Substitutions in a minibinder against an actinomycete alpha/beta hydrolase

The starting design, a 64-residue minibinder, was modelled against an alpha/beta hydrolase from Actinomycetes. All structures were computed, and every verdict on binding came from prediction rather than measurement.

Target: MSNDATNAQRETLKIPSGDVTMVADAYGDPADPPVVLLHGGGQTRHSWGSTAADLGAKDWYAVTVDLRGHGESGWSPDGYGLDRFAGDVTCVADFLGRPPVYVGASLGGNASLAAIGLRPDRALGLVLVDVSPFLQPAGTSRIRDFMVSHAETGFGTLE

Starting design: SSSFPARFSAYYKPKDSSSSELRPLSFNSKSKSDEKKQLENLIKLIAAVRKKAEDGSSVTVELN

Folding the sequences together gives this model.
């Protein structure tokens, strides 16, 4: 089994997470440091595809994930609370067997932050990305501050 | 995309900490950048988070 010649190719992964199976794409060499890229609500792993391919070309093992209920990943009969998304992200880290850096936008950022709260030894840290700076840095700050400092009660009162 | 350049926040888990505390990664940011520079900035931040978390090295990060 030799796979070192395929780091420029996309491979599709199936990652079990409780009652769902997630679909992910991996770019680069599995021996390289892992980075996990997580989409926002209503998006899929393809939102990160070109970025992940570029990371793979720069000696990262880059994995883009469809969170539960998105893209090709399974449905959740028990709902889509942040705790479920955090479990999904943690399962990706477990699947990789080495602690990644998380990269997340919106939902993916909140899920990554919550995942570190749940299992802090499963990741090295995270980068949060606000791809719409015209909307204001405060919008991204409020989501981050909300998740770090407050109980989850406000998703229905915020957009 | 016609979006203005992305804004970043980065955090690392200290290597020797037994807590779930995340620490912010300090970086200098310029207000002007295009999409290619944003990718380079993201890659710089990912690498810096990894380096800080794995060996606690002092890393100064300059974004484009």
């Amino acid at each position: 089994m030799s796979n070192d010649a395929t780091n420029a190719q996309r491979e599709t992964l199936k990652i079990p997470s409780g009652d769902v199976t997630m679909v992910a794409d991996a770019y680069g060499d599995p021996a390289d440091p892992p980075v996990v890229l997580l989409h926002g609500g209503g998006q899929t792993r393809h939102s990160w595809g070109s970025t992940a391919a570029d990371l793979g070309a720069k000696d990262w093992y880059a994995v883009t994930v469809d969170l539960r209920g998105h893209g090709e990943s399974g449905w959740s009969p028990d709902g889509y609370g942040l705790d479920r998304f955090a479990g999904d992200v943690t399962c990706v880290a477990d699947f990789l067997g080495r602690p990644p850096v998380y990269v997340g936008a919106s939902l993916g950022g909140n899920a990554s932050l919550a995942a570190i709260g749940l299992r802090p030894d499963r990741a090295l840290g995270l980068v949060l990305v606000d791809v719409s700076p015209f909307l204001q840095p405060a919008g991204t700050s409020r989501i981050r501050d909300f998740m770090v400092s407050h109980a989850e009660t406000g998703f229905g009162t915020l957009e | 995309s016609s979006s203005f350049p992305a804004r970043f926040s980065a955090y690392y888990k200290p290597k020797d900490s037994s807590s779930s505390e995340l620490r912010p990664l300090s970086f200098n940011s310029k207000s002007k950048s295009d999409e290619k520079k944003q990718l380079e900035n993201l890659i710089k931040l990912i690498a810096a988070v990894r380096k800080k978390a794995e060996d606690g090295s002092s890393v100064t990060v300059e974004l484009n």

The binder's first strand paired with the target through backbone hydrogen bonds, from Arg7, Ser9, Tyr11 and Lys13 to target Asp130, Leu128, Leu126 and Leu124, respectively. Its first helix laid Leu42, Leu45, Ile46 and Val49 against a hydrophobic target surface that included Trp48, Leu55, Val101, Val103 and Val127. Each round modified the parent, the best design up to that point.

1. P5E with S9E strengthened the predicted association. Glu5 supplied the backbone NH that proline lacks, hydrogen-bonded to target Ser132 and touched target Leu135. Glu9 kept its backbone bond to target Leu128 and added packing there, while binder Phe4 left target Pro133. Extended strand pairing may have helped, though neither substitution was tested alone. This variant became the parent.

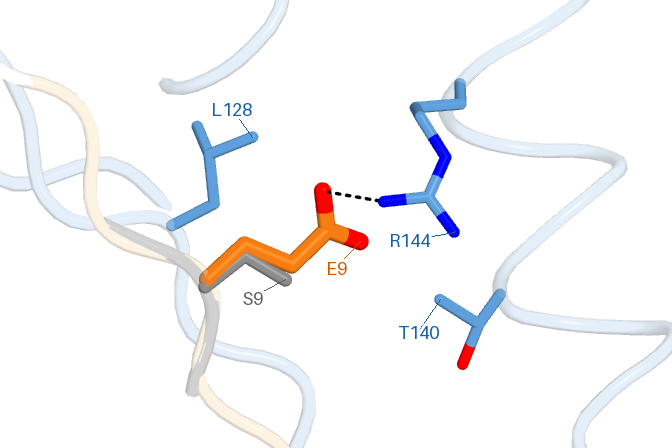
S9E near target Leu128, Thr140 and Arg144, with the old side chain gray, the new one orange and target residues blue. Dashes in these pictures mark polar contacts in a single prediction; a bond that most other predictions lack is treated as absent in the text.

2. The S18Y, L45N variant was predicted to lose much of the parent's strength. The binder adopted a different pose, in which Tyr18 met target Gly42, whereas Ser18 had grazed target Pro120. Asn45 still touched target Val127, but a polar amide probably suited that hydrophobic neighbor poorly. The parent was retained.

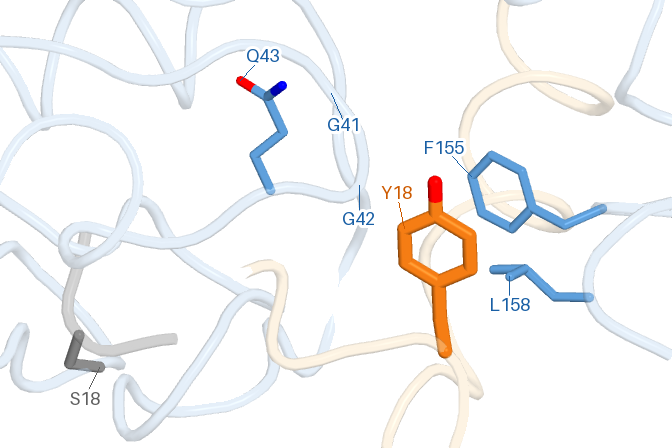
S18Y near target Gly41, Gly42 and Gln43, with the old binder laid onto the new pose.

3. L45S with A53L decreased predicted binding, and both were dropped. The positions still contacted target Val127 and Leu124, respectively, but packing elsewhere on target Leu128, Leu126 and Asp54 disappeared. As in round 2, a polar replacement for Leu45 may have loosened the interface.

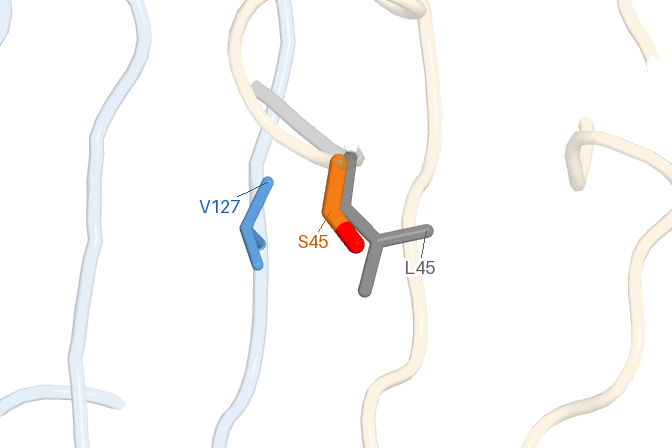
L45S beside target Val127.

4. F8N with E54K strongly disfavored binding in the model and was discarded. Phe8 had rested on target Val129, which the smaller, polar Asn8 only brushed, and the bond from Glu5 to target Ser132 was lost. Lys54 still reached target Leu124, making the missing ring the likelier cause.

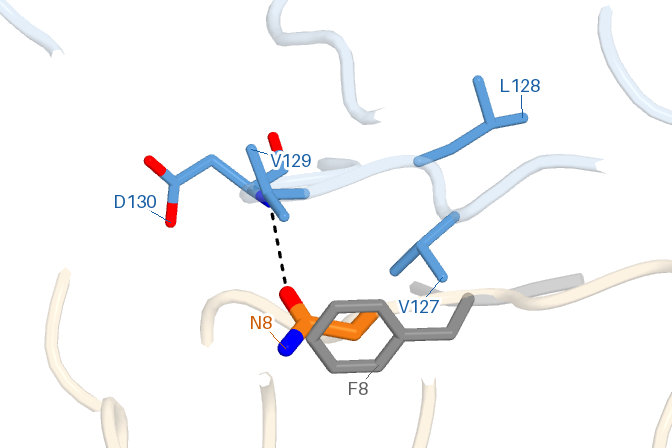
F8N beside target Val127, Leu128, Val129 and Asp130.

5. The variant carrying S2E, F4Y and L39I was seemingly a stronger binder in the model and became the parent. Tyr4 lay on target Val131 as Phe4 had, Ile39 kept leucine's contacts with target Thr51 and Asp54, and position 2 still made no stable contact. The contacts did not explain the gain.

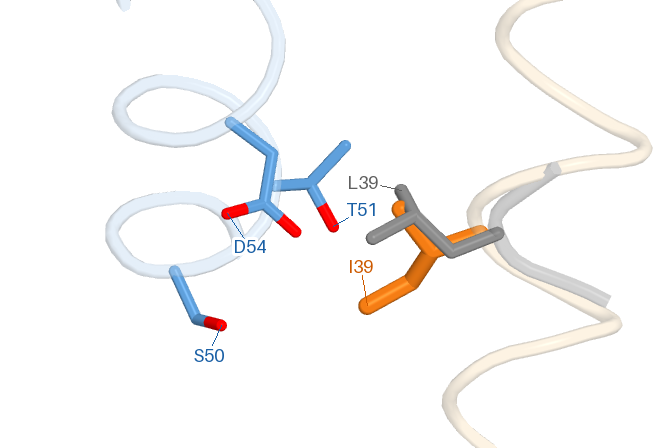
L39I beside target Ser50, Thr51 and Asp54.

6. R7W with F8I was a large predicted regression and was not kept. Trp7 preserved the backbone bond to target Asp130 and spread onto target Thr140 and Ile143, while Ile8 touched target Val127 as well as Val129. Glu9 gained a salt bridge to target Arg144, but Glu9, Ile39 and Leu45 each lost packing. The new contacts apparently could not offset a disturbed fit.

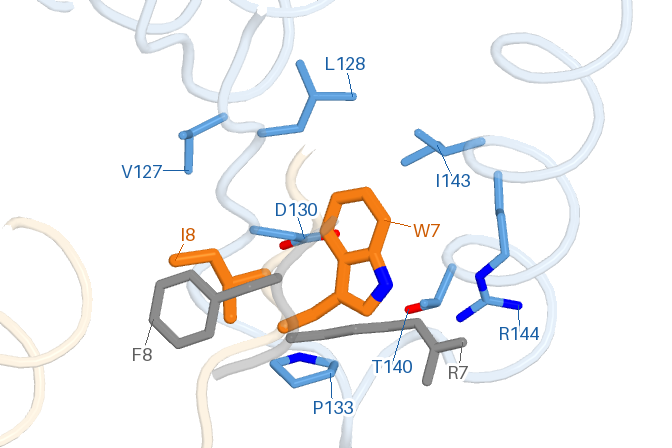
R7W and F8I near target Val127, Asp130, Thr140, Ile143 and Arg144.

7. S19L with I39F greatly weakened the predicted association, leaving the parent in place. Position 19 still only skimmed target Pro120, and Phe39 retained target Thr51 and Asp54 as neighbors. The ring may have been too bulky against that target helix, but the contacts showed no cause.

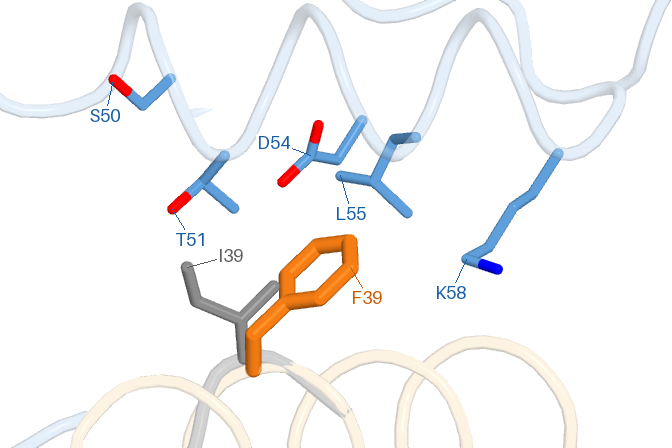
I39F beside target Thr51, Asp54, Leu55 and Lys58.

8. The E9T, R50D variant lost considerable predicted strength and was set aside. Thr9 kept the backbone bond to target Leu128 but not the packing. Arg50 had stretched across target Pro33, Trp60 and Leu124, whereas the short Asp50 reached only the last. Binder Tyr11 and Leu22 also ceased to pack on target Leu126. Shortening either side chain could have contributed.

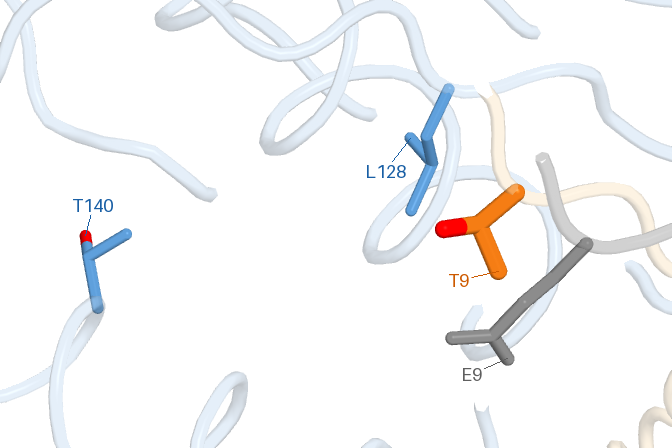
E9T near target Leu128 and Thr140.

9. Predicted binding decreased with E5T, S20W and R50W, and none was carried forward. Thr5 kept the bond to target Ser132, and Trp20 stayed on target Pro120. Trp50 added target Pro34 and Val101 to arginine's partners. This broader coverage left the decline unexplained.

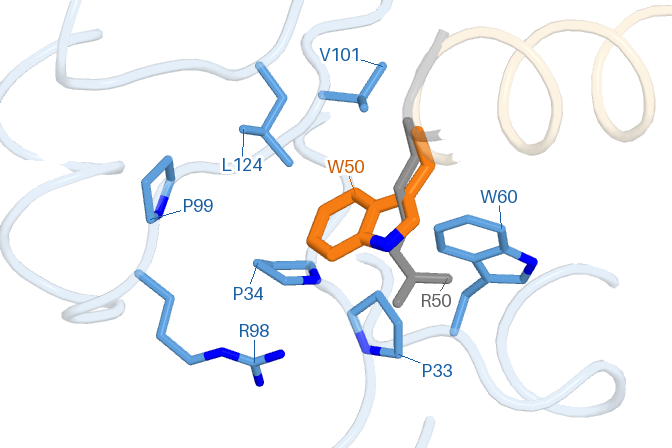
R50W among target Pro33, Pro34, Trp60, Val101 and Leu124.

10. A6L with R7N disfavored modelled binding and was dropped. Ala6 had scarcely met target Asp130, whereas Leu6 packed on target Val131. Asn7 maintained the backbone bond to target Asp130, but Ile39 lost target Asp54. Asparagine's low preference for strands offered one possible explanation.

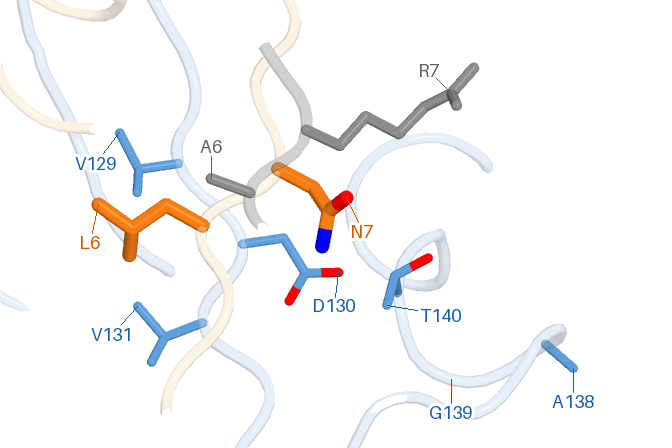
A6L and R7N near target Val129, Asp130 and Val131.

11. The Y11I, I46L variant appeared far weaker in the prediction, so the parent stood. Ile11 held target Leu126 and, like Glu9, gained contact with target Ile143. Leu46 lost target Val103 from the hydrophobic cluster that Ile46 had occupied, and Leu42 lost target Trp48. Side-chain shape may have mattered here as well as hydrophobicity.

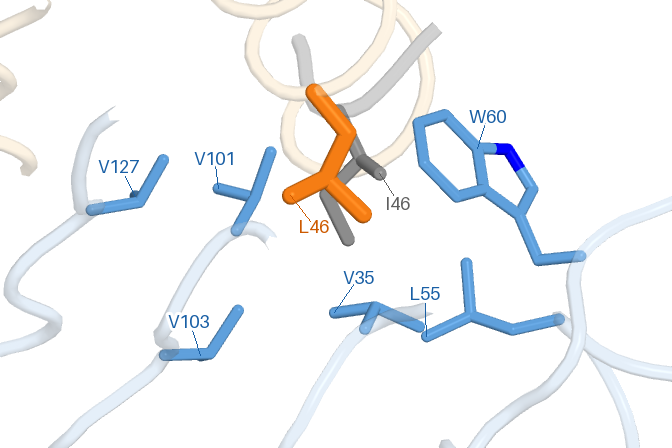
I46L among target Val35, Leu55, Trp60, Val101 and Val103.

12. E5A, L42I and R50E together brought essentially no predicted change, and the parent was retained. Ala5 kept the bond to target Ser132, which required no glutamate side chain. Ile42 stayed on target Trp48 and exchanged target Val103 and Val127 for Val129. Glu50 touched only target Trp60, suggesting that a positive charge was dispensable there, although opposing effects could have cancelled.

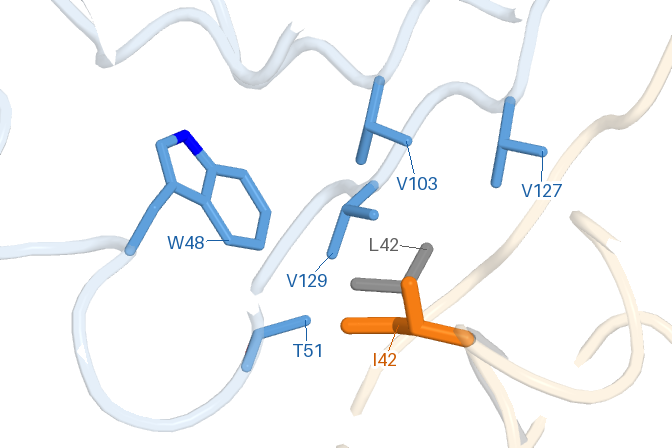
L42I among target Trp48, Val103, Val127 and Val129.

13. L42F with E54Q sharply weakened the predicted association and was discarded. Phe42 added target Leu37, Thr51 and Val129 to leucine's partners, but Gln54 left target Leu124, and Tyr11 and Leu22 lost their packing on target Leu126. The ring may have overfilled its site and disturbed the neighboring strand.

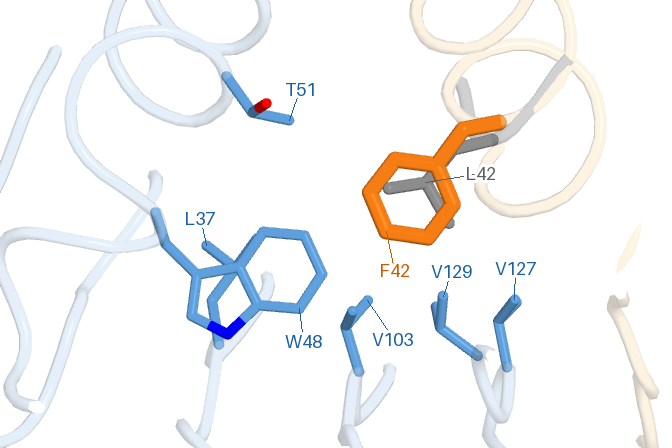
L42F among target Leu37, Trp48, Thr51, Val103, Val127 and Val129.

14. The R7K, E54A variant roughly kept the parent's predicted strength and did not replace it. Lys7, also long and basic, preserved the backbone bond to target Asp130. Ala54 gave up target Leu124 at no evident cost, which pointed to Phe42 as the likelier problem in round 13.

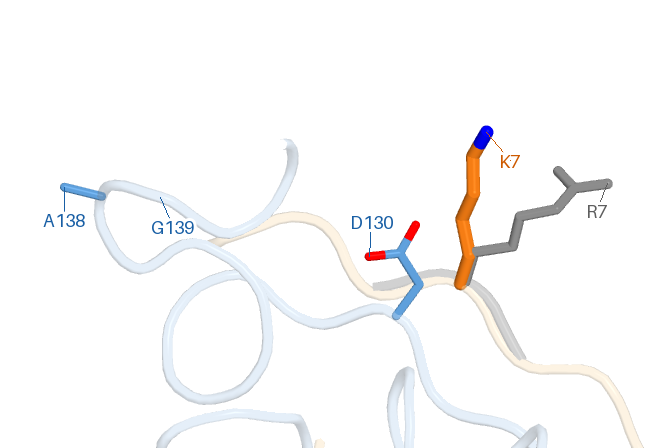
R7K near target Asp130, Ala138 and Gly139.

15. I39M, L42K and E54Y caused a large decrease in predicted binding and were dropped. The binder could not be placed reliably, so no new contacts could be assigned. Leu42 had sat among target Trp48, Val103 and Val127, where burying a charged lysine would be expected to be costly.

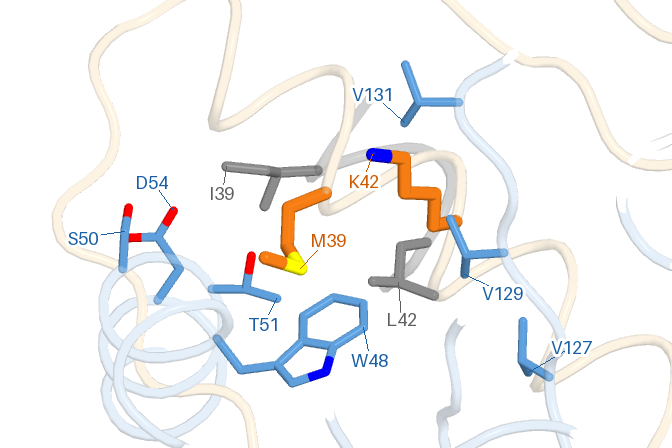
I39M and L42K near target Trp48, Thr51, Asp54 and Val127, with the variant laid onto the parent's pose.

16. I46M, R50W and E54M strongly disfavored predicted binding and were not kept. The pose shifted: Met46 lost target Val101, both Trp50 and Met54 lost target Leu124, and packing on target Leu126 diminished. As with leucine in round 11, methionine may have fitted the site less well than beta-branched isoleucine.

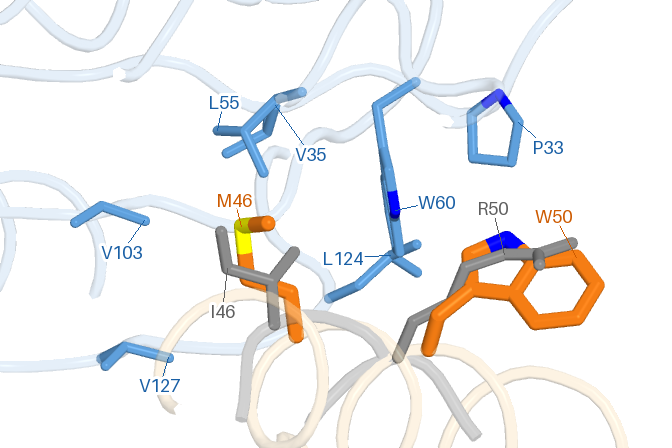
I46M and R50W near target Pro33, Val35, Leu55, Trp60 and Val103.

17. The Y4F, E5R, F8L variant was seemingly a much weaker binder in the model and was discarded. Phe4 and Arg5 made no stable contact, forfeiting target Val131 and Ser132, while Leu8 remained on target Val129. Phe4 had been tolerated earlier, so Arg5 or the loss of the Phe8 ring more probably loosened this end of the strand.

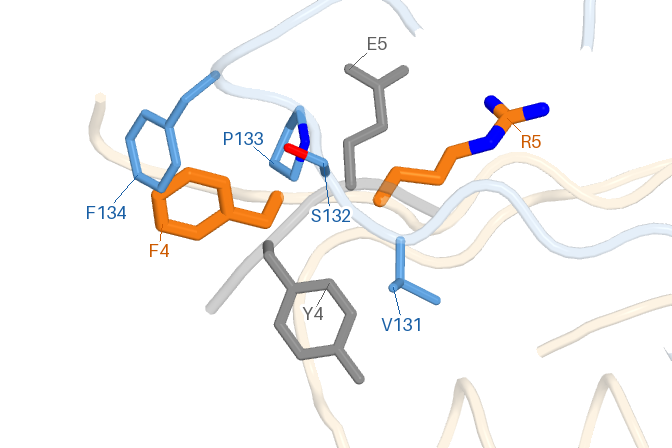
Y4F and E5R near target Val131, Ser132, Pro133 and Phe134.

The best design was that of round 5, carrying S2E, F4Y, P5E, S9E and L39I. It ranked above the start, with a confidently predicted interface.

Final design: SESYEARFEAYYKPKDSSSSELRPLSFNSKSKSDEKKQIENLIKLIAAVRKKAEDGSSVTVELN

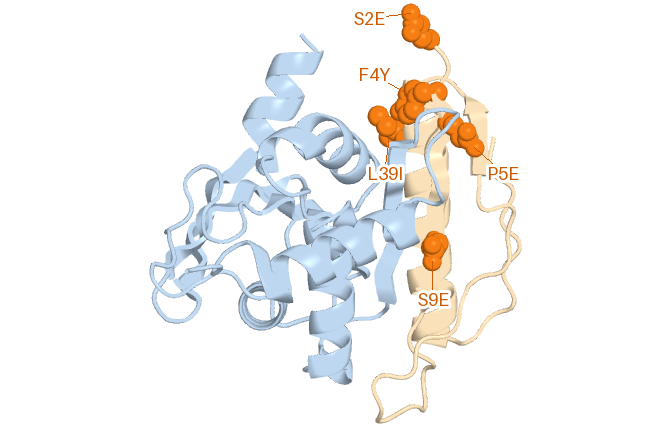
The final complex, with the target pale blue, the binder pale orange and side chains that differ from the start as orange spheres.

The predictions favored a binder strand paired along target Leu124 to Ser132, with a backbone NH available at position 5, a long basic residue at 7, phenylalanine at 8 over target Val129, glutamate at 9 and tyrosine at 11 on target Leu126. On the binder helix they favored aliphatic side chains: isoleucine at 39, leucine or isoleucine at 42 against target Trp48, leucine at 45 on target Val127, and isoleucine at 46 across target Val101 and Val103. Binder positions 50 and 54 tolerated glutamate and alanine, respectively.

Predicted binding fell in variants with polar residues at binder positions 42 or 45, rings at 39 or 42, or any tested replacement of Phe8 or Ile46, and additional contacts alone did not ensure a gain. Because substitutions were always made in combination, these preferences remained inferences.